The target was a NifU domain-containing protein from Desulfobacterales, and the sequence used may represent a single domain. The binding site was largely helical, bordered by loops, and mixed hydrophobic side chains with polar and charged ones.

Target sequence: MENINQLLEGHSQNYREMALQSDQYQPLRDADGYGKRTGQCGDTVEMYLRISNDTIQEVGFQIEGCLNTNACANTLAYMAKGKCMDDAWNLTSSHIIDYLETLPPHENHCADLACGAFYLALKNAQDHKQTPWKKQYQRSVPL

The starting binder was an antibody Fv: VH: QVQLVQSGGGVVQPGRSLKLSCLASGYDFTFDAMNWVKQRPGRGLEWIGRILVINGKTHYNQDFKDRFTISRDKSKNTLYLQMNSLRPEDTAVYYCARLINNALADWGQGTLVTVSS VL: DIQMTQSPSTLSASVGDRVTITCKASENIDTFLSWYQQKPGKAPKLLIYGASTLQTGVPSRFSGSGSGTDFTLTISSLQPDDFATYYCGQSRSYPYTFGQGTKVEVK

Binder residues are marked HC (heavy chain) or LC (light chain), and unmarked residues belong to the target. Numbering runs sequentially along each chain and follows no antibody scheme. All structures and effects came from computation, and none was measured experimentally. Each variant was built on the running best and compared with it.

## Variant 1: LC F32L and Y94L

Together, LC F32L and LC Y94L were predicted to weaken binding greatly. In the starting design, LC Phe32 in CDR-L1 rested against Thr102 and Pro105, while LC Tyr94 in CDR-L3 lay against Glu101 and hydrogen-bonded to it. The variant could not be placed reliably on the target. Leucine offers neither a flat ring nor a hydrogen-bonding group, so either change could have been responsible. The starting design was retained.

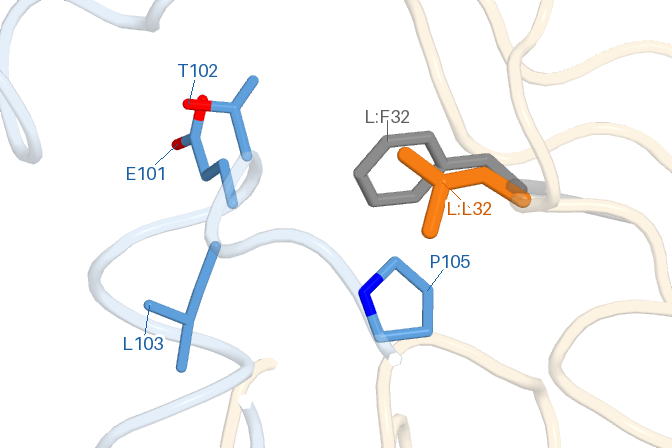
LC F32L is overlaid on the earlier pose near Glu101, Thr102 and Pro105, with the old side chain gray, the new one orange and target residues blue. Here and below, any dashes link polar atoms that lie close in one sampled model; the text follows the consensus of the predictions, so the two can differ.

## Variant 2: LC F32M and Y94G

With LC F32M and LC Y94G, predicted affinity was far lower. Flexible methionine replaced the ring beside Pro105, and glycine left no side chain to meet Glu101. No dependable binding mode emerged, and the pair was discarded. The result suggested that the ring at LC 32, the polar group at LC 94, or both mattered.

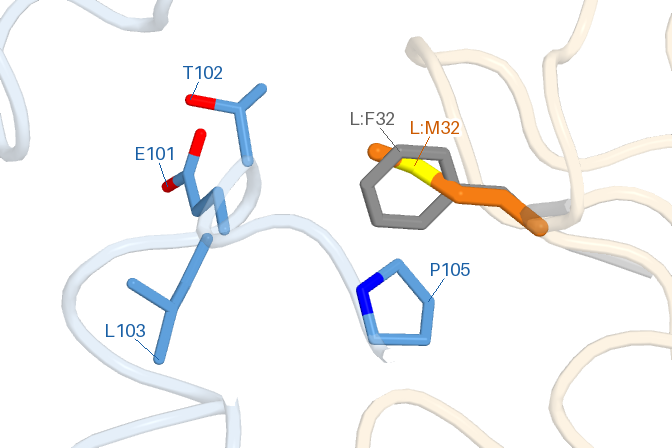
LC F32M is superimposed on the earlier pose beside Glu101, Thr102 and Pro105.

## Variant 3: HC N55D and LC Y94N

The combination of HC N55D and LC Y94N was predicted to strengthen binding. HC Asp55 in CDR-H2 kept the hydrogen bond that asparagine had made to Tyr78, and a carboxylate is generally the stronger acceptor for a tyrosine hydroxyl. LC Asn94 gave up tyrosine's packing against Glu101 but preserved the hydrogen bond, showing that a ring was dispensable there in the model.

Elsewhere, HC Arg50 and HC Asn102 lost hydrogen bonds to the backbone of Asp98 and Glu101, respectively. The contacts therefore did not readily explain the gain, and neither change could be credited alone. Both were carried forward in the new running best.

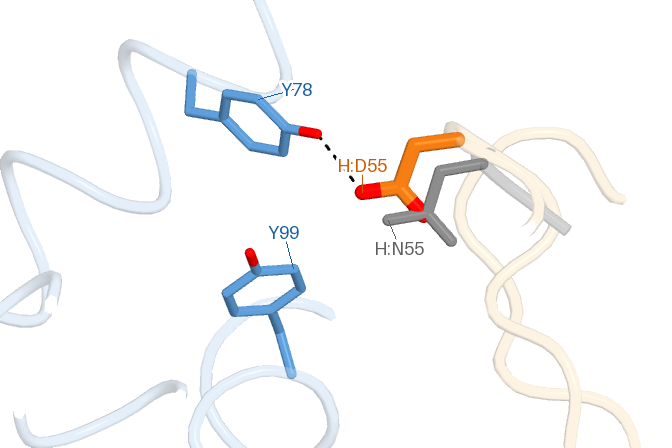
HC N55D is shown with Tyr78 and Tyr99.

## Variant 4: HC I54L and H59D

Predicted affinity was essentially unchanged by HC I54L and HC H59D, both in CDR-H2. HC Leu54 stayed against Met79 but touched Tyr78 in place of Lys83. HC His59 had only grazed Glu101, and aspartate brought a like charge near it.

HC Asp55 gained a hydrogen bond to Tyr99, HC Arg50 settled against Glu101, and HC Asn102 recovered its bond to that residue's backbone, while LC Asn94 lost its bond to Glu101. Gains and losses may have cancelled. Neither change was kept.

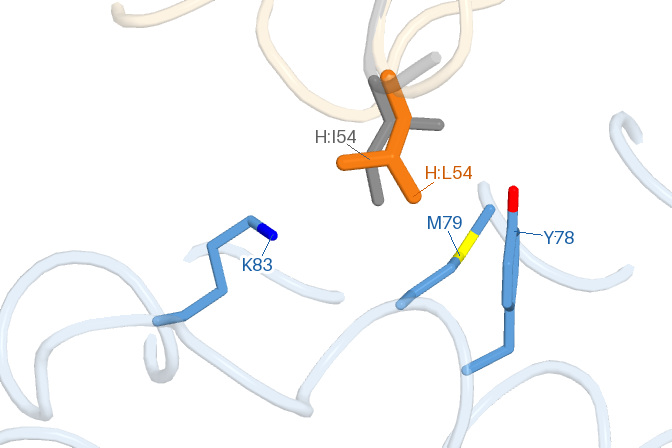
HC I54L is shown with Tyr78, Met79 and Lys83.

## Variant 5: HC N101I

HC N101I was predicted to be very harmful. HC Asn101 in CDR-H3 had hydrogen-bonded to Ser94 and, through its backbone, to Asp98. Isoleucine cannot replace the side-chain bond, and its branched shape may also have disturbed the loop. The variant had no reliable pose and was dropped.

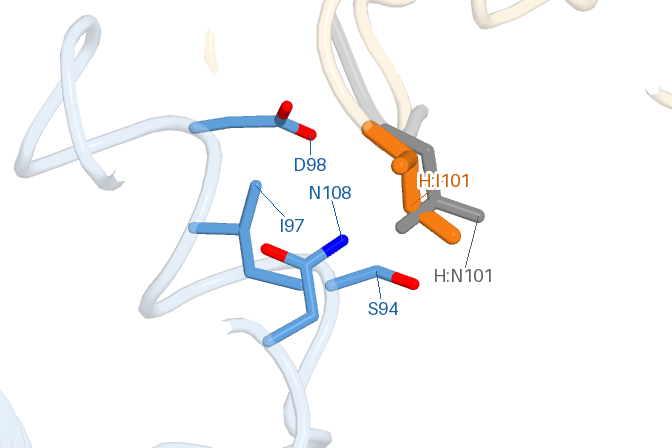
HC N101I is overlaid on the earlier pose near Ser94, Ile97 and Asp98.

## Variant 6: HC D55S

Predicted affinity fell sharply with HC D55S, and the complex could not be modelled with confidence. Serine can form hydrogen bonds but is shorter than aspartate or asparagine, both of which had reached Tyr78. Reach, and not simply polarity, therefore seemed important. HC Asp55 was retained.

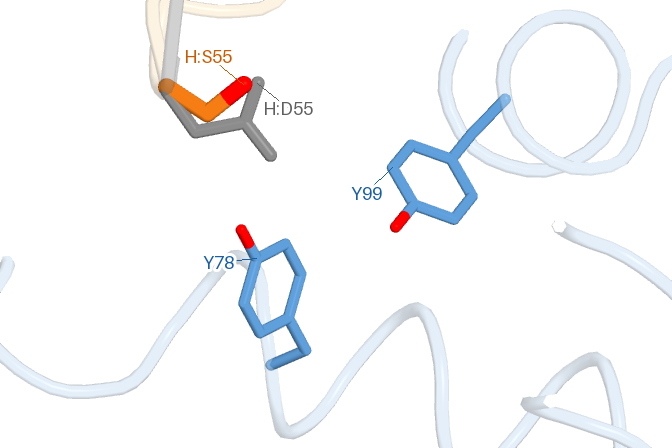
HC D55S is superimposed on the earlier pose beside Tyr78 and Tyr99.

## Variant 7: HC D55H and L99F

Pairing HC D55H with HC L99F was predicted to weaken binding severely. Histidine put a ring where aspartate had bonded to Tyr78, and phenylalanine enlarged the CDR-H3 residue that lay against Asp98. Either might have crowded the interface, but with no trustworthy pose the cause remained open. Both changes were set aside.

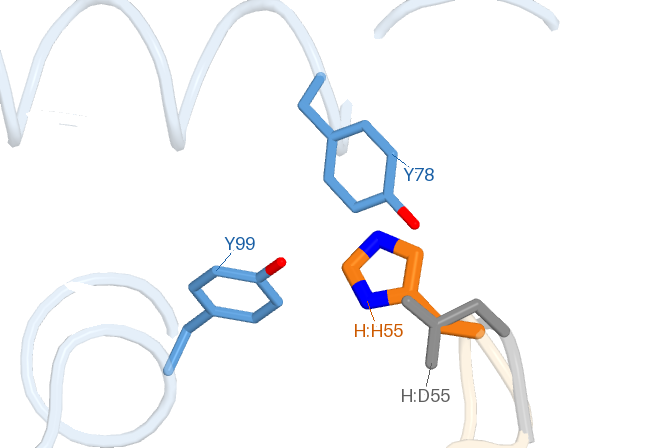
HC D55H is overlaid on the earlier pose near Tyr78 and Tyr99.

## Variant 8: HC D28P

HC D28P was predicted to be harmless, though no real improvement. HC Asp28 in CDR-H1 had sat close to the similarly charged Asp87. Proline removed that pairing and only brushed Asp87 and Asn90, while HC Thr30 came to rest against Lys83. The repulsion apparently cost little, perhaps because it was exposed to solvent. The running best was unchanged.

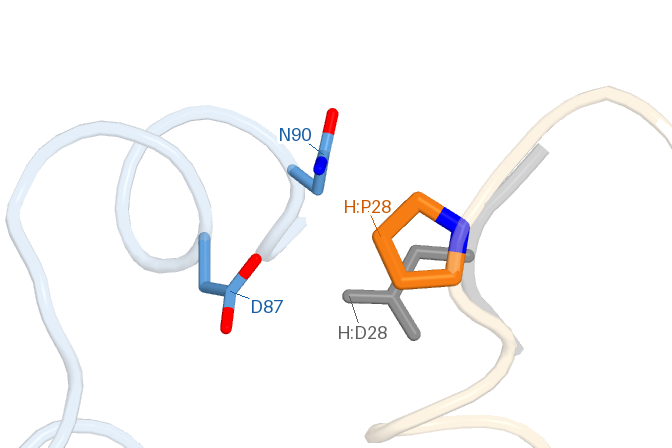
HC D28P is shown with Asp87 and Asn90.

## Variant 9: HC F31Y and L99Y

For HC F31Y with HC L99Y, predicted affinity was much lower. HC Tyr31 in CDR-H1 occupied the same patch as phenylalanine, formed by Met79, Lys83, Asn90, Leu91 and His95, and HC Tyr99 still lay against Asp98. HC Arg50 gained packing on Glu101 and LC Asn94 lost its bond there, but both shifts had also occurred in variant 4 without net harm.

The contacts thus left the decline unexplained. A poorly accommodated hydroxyl at HC 31 or excess bulk at HC 99 was plausible. The pair was not kept.

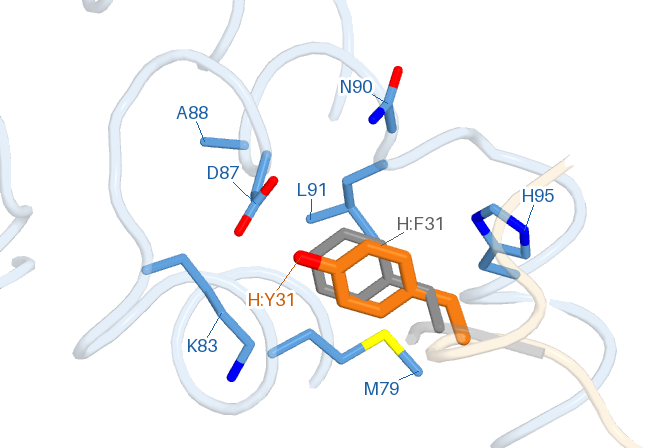
HC F31Y is shown among Met79, Lys83, Asn90, Leu91 and His95.

## Variant 10: HC F31H

On its own, HC F31H was predicted to be highly harmful, and it yielded no credible pose. Histidine is smaller and more polar than phenylalanine, and probably suited Met79 and Leu91 poorly. A preference for a nonpolar ring would also fit the tyrosine result. HC Phe31 remained.

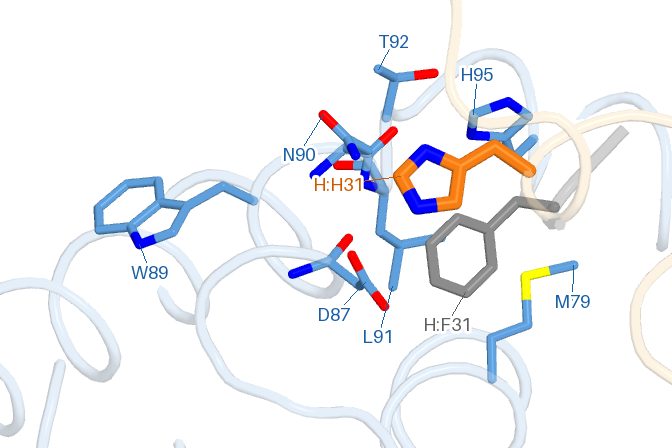
HC F31H is superimposed on the earlier pose near Met79, Asn90, Leu91 and His95.

## Variant 11: HC L52R

HC L52R was predicted to weaken binding substantially. Like leucine, arginine at this CDR-H2 position lay against Tyr99, while LC Asn94 lost its bond to Glu101. These contacts explained little, although arginine gained no salt bridge and its charge may have been costly to shelter from water. The change was rejected.

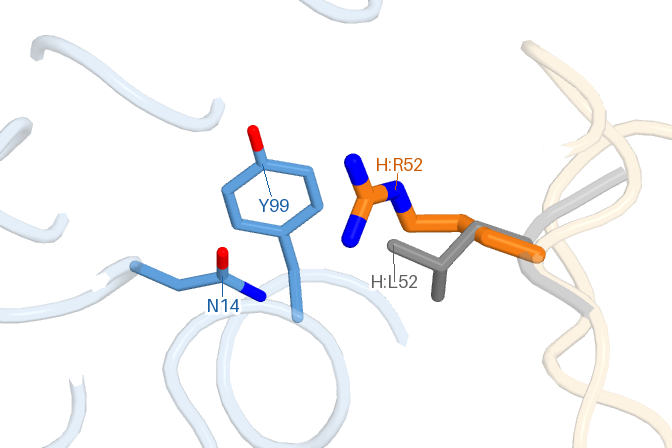
HC L52R is shown with Asn14 and Tyr99.

## Variant 12: HC D32N and K57N

HC D32N and HC K57N together gave a far lower predicted affinity. HC Asp32 in CDR-H1 had hydrogen-bonded to His95, which asparagine scarcely reached. At HC 57 in CDR-H2, both lysine and asparagine only skimmed Asn14.

HC Asp28 gained a salt bridge and HC Thr30 a hydrogen bond with Lys83, but HC Phe31 left Met79, LC Phe32 left Thr102, and LC Asn94 released Glu101. Losing the His95 bond may have loosened the interface, though the changes were not separated. Neither was carried forward.

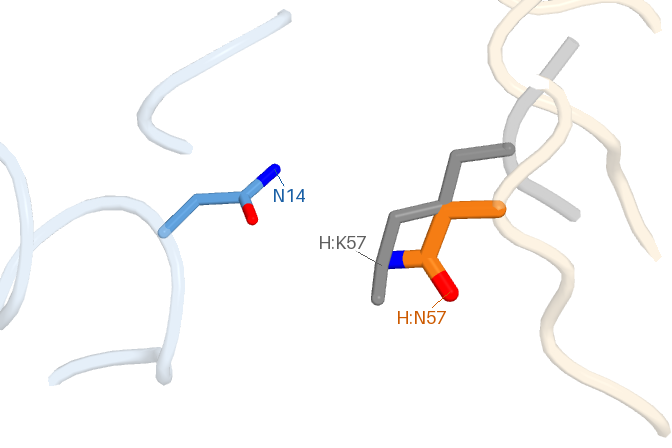
HC K57N is shown with Asn14.

## Variant 13: HC D28G and LC R92V

Combining HC D28G with LC R92V was predicted to be strongly harmful. The binder adopted a different pose, in which HC Gly28 had no lasting target contact. LC Arg92 in CDR-L3 had hydrogen-bonded to the backbone of Gly10, whereas valine lay against Arg29. Since proline had been tolerated at HC 28, loss of the arginine was the likelier cause, although glycine's flexibility could have contributed. The running best stood.

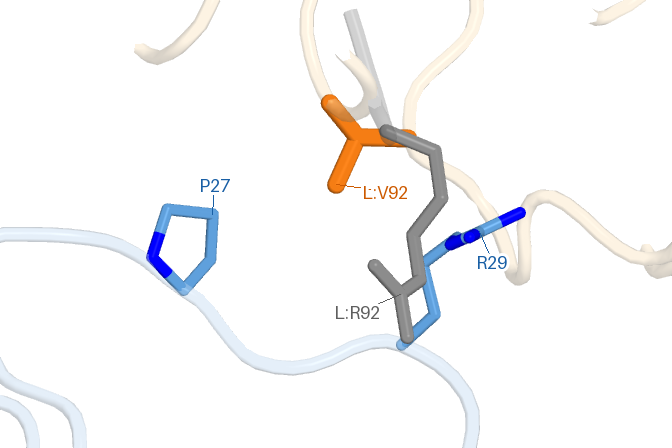
LC R92V is shown with Pro27 and Arg29, with the old binder laid onto the new pose.

## Variant 14: HC L52F

With HC L52F, predicted affinity was higher. Leucine had packed against Tyr99, and phenylalanine extended that contact to Glu101. Its neighbours also engaged Tyr99: HC Ile54 and HC Asp55 packed against it, and HC Asp55 hydrogen-bonded to it. A broad, uncharged ring apparently filled this space better than leucine or arginine. The change was kept.

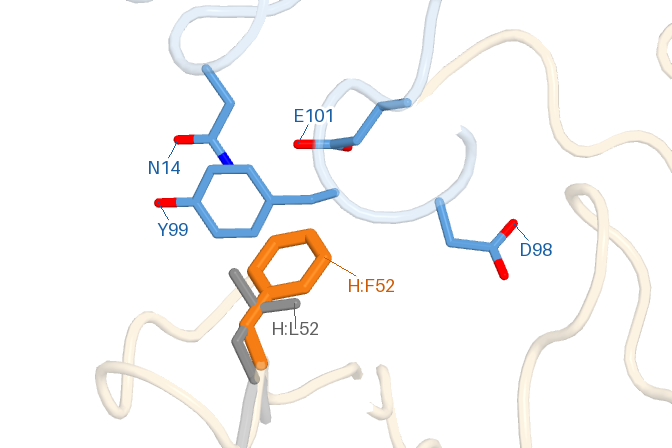
HC L52F is shown with Asn14, Asp98, Tyr99 and Glu101.

## The resulting design

Variant 14 was the best design overall, carrying HC L52F, HC N55D and LC Y94N. Its interface was modelled with confidence, and its predicted affinity was far higher than that of the starting design.

Final sequence: VH: QVQLVQSGGGVVQPGRSLKLSCLASGYDFTFDAMNWVKQRPGRGLEWIGRIFVIDGKTHYNQDFKDRFTISRDKSKNTLYLQMNSLRPEDTAVYYCARLINNALADWGQGTLVTVSS VL: DIQMTQSPSTLSASVGDRVTITCKASENIDTFLSWYQQKPGKAPKLLIYGASTLQTGVPSRFSGSGSGTDFTLTISSLQPDDFATYYCGQSRSNPYTFGQGTKVEVK

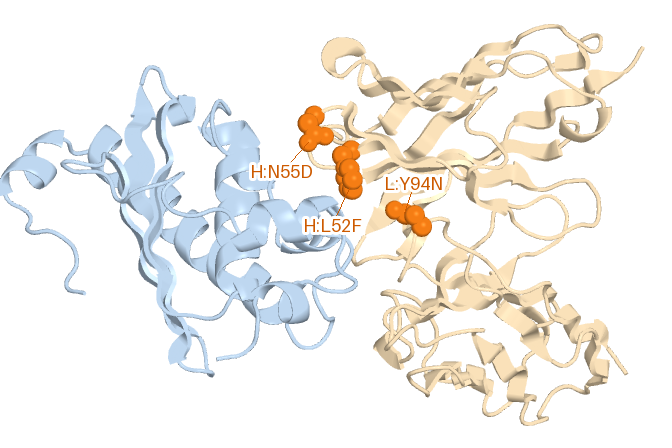
The final complex is shown with the target pale blue, the binder pale orange and side chains that differ from the start as orange spheres.

## What the target asked of a binder

The predictions favored nonpolar rings at HC 31, against the Met79 and Leu91 patch, and at HC 52, against Tyr99 and Glu101. They also favored an acceptor at HC 55 long enough to reach Tyr78, with aspartate also bonding to Tyr99, and asparagine at HC 101 facing Ser94.

Support was less direct for residues changed only in pairs: aspartate at HC 32 for His95, leucine at HC 99 against Asp98, phenylalanine at LC 32 over Thr102 and Pro105, arginine at LC 92 for the Gly10 backbone, and a hydrogen-bond donor at LC 94 for Glu101. The final model also contained salt bridges from HC Arg50 to Glu101 and from HC Lys57 to Glu17, neither tested in isolation.

The predictions argued against a polar ring at HC 31, arginine at HC 52, serine at HC 55 and isoleucine at HC 101, and more tentatively against aromatic bulk at HC 99. Removing the like charge near Asp87 brought no evident benefit.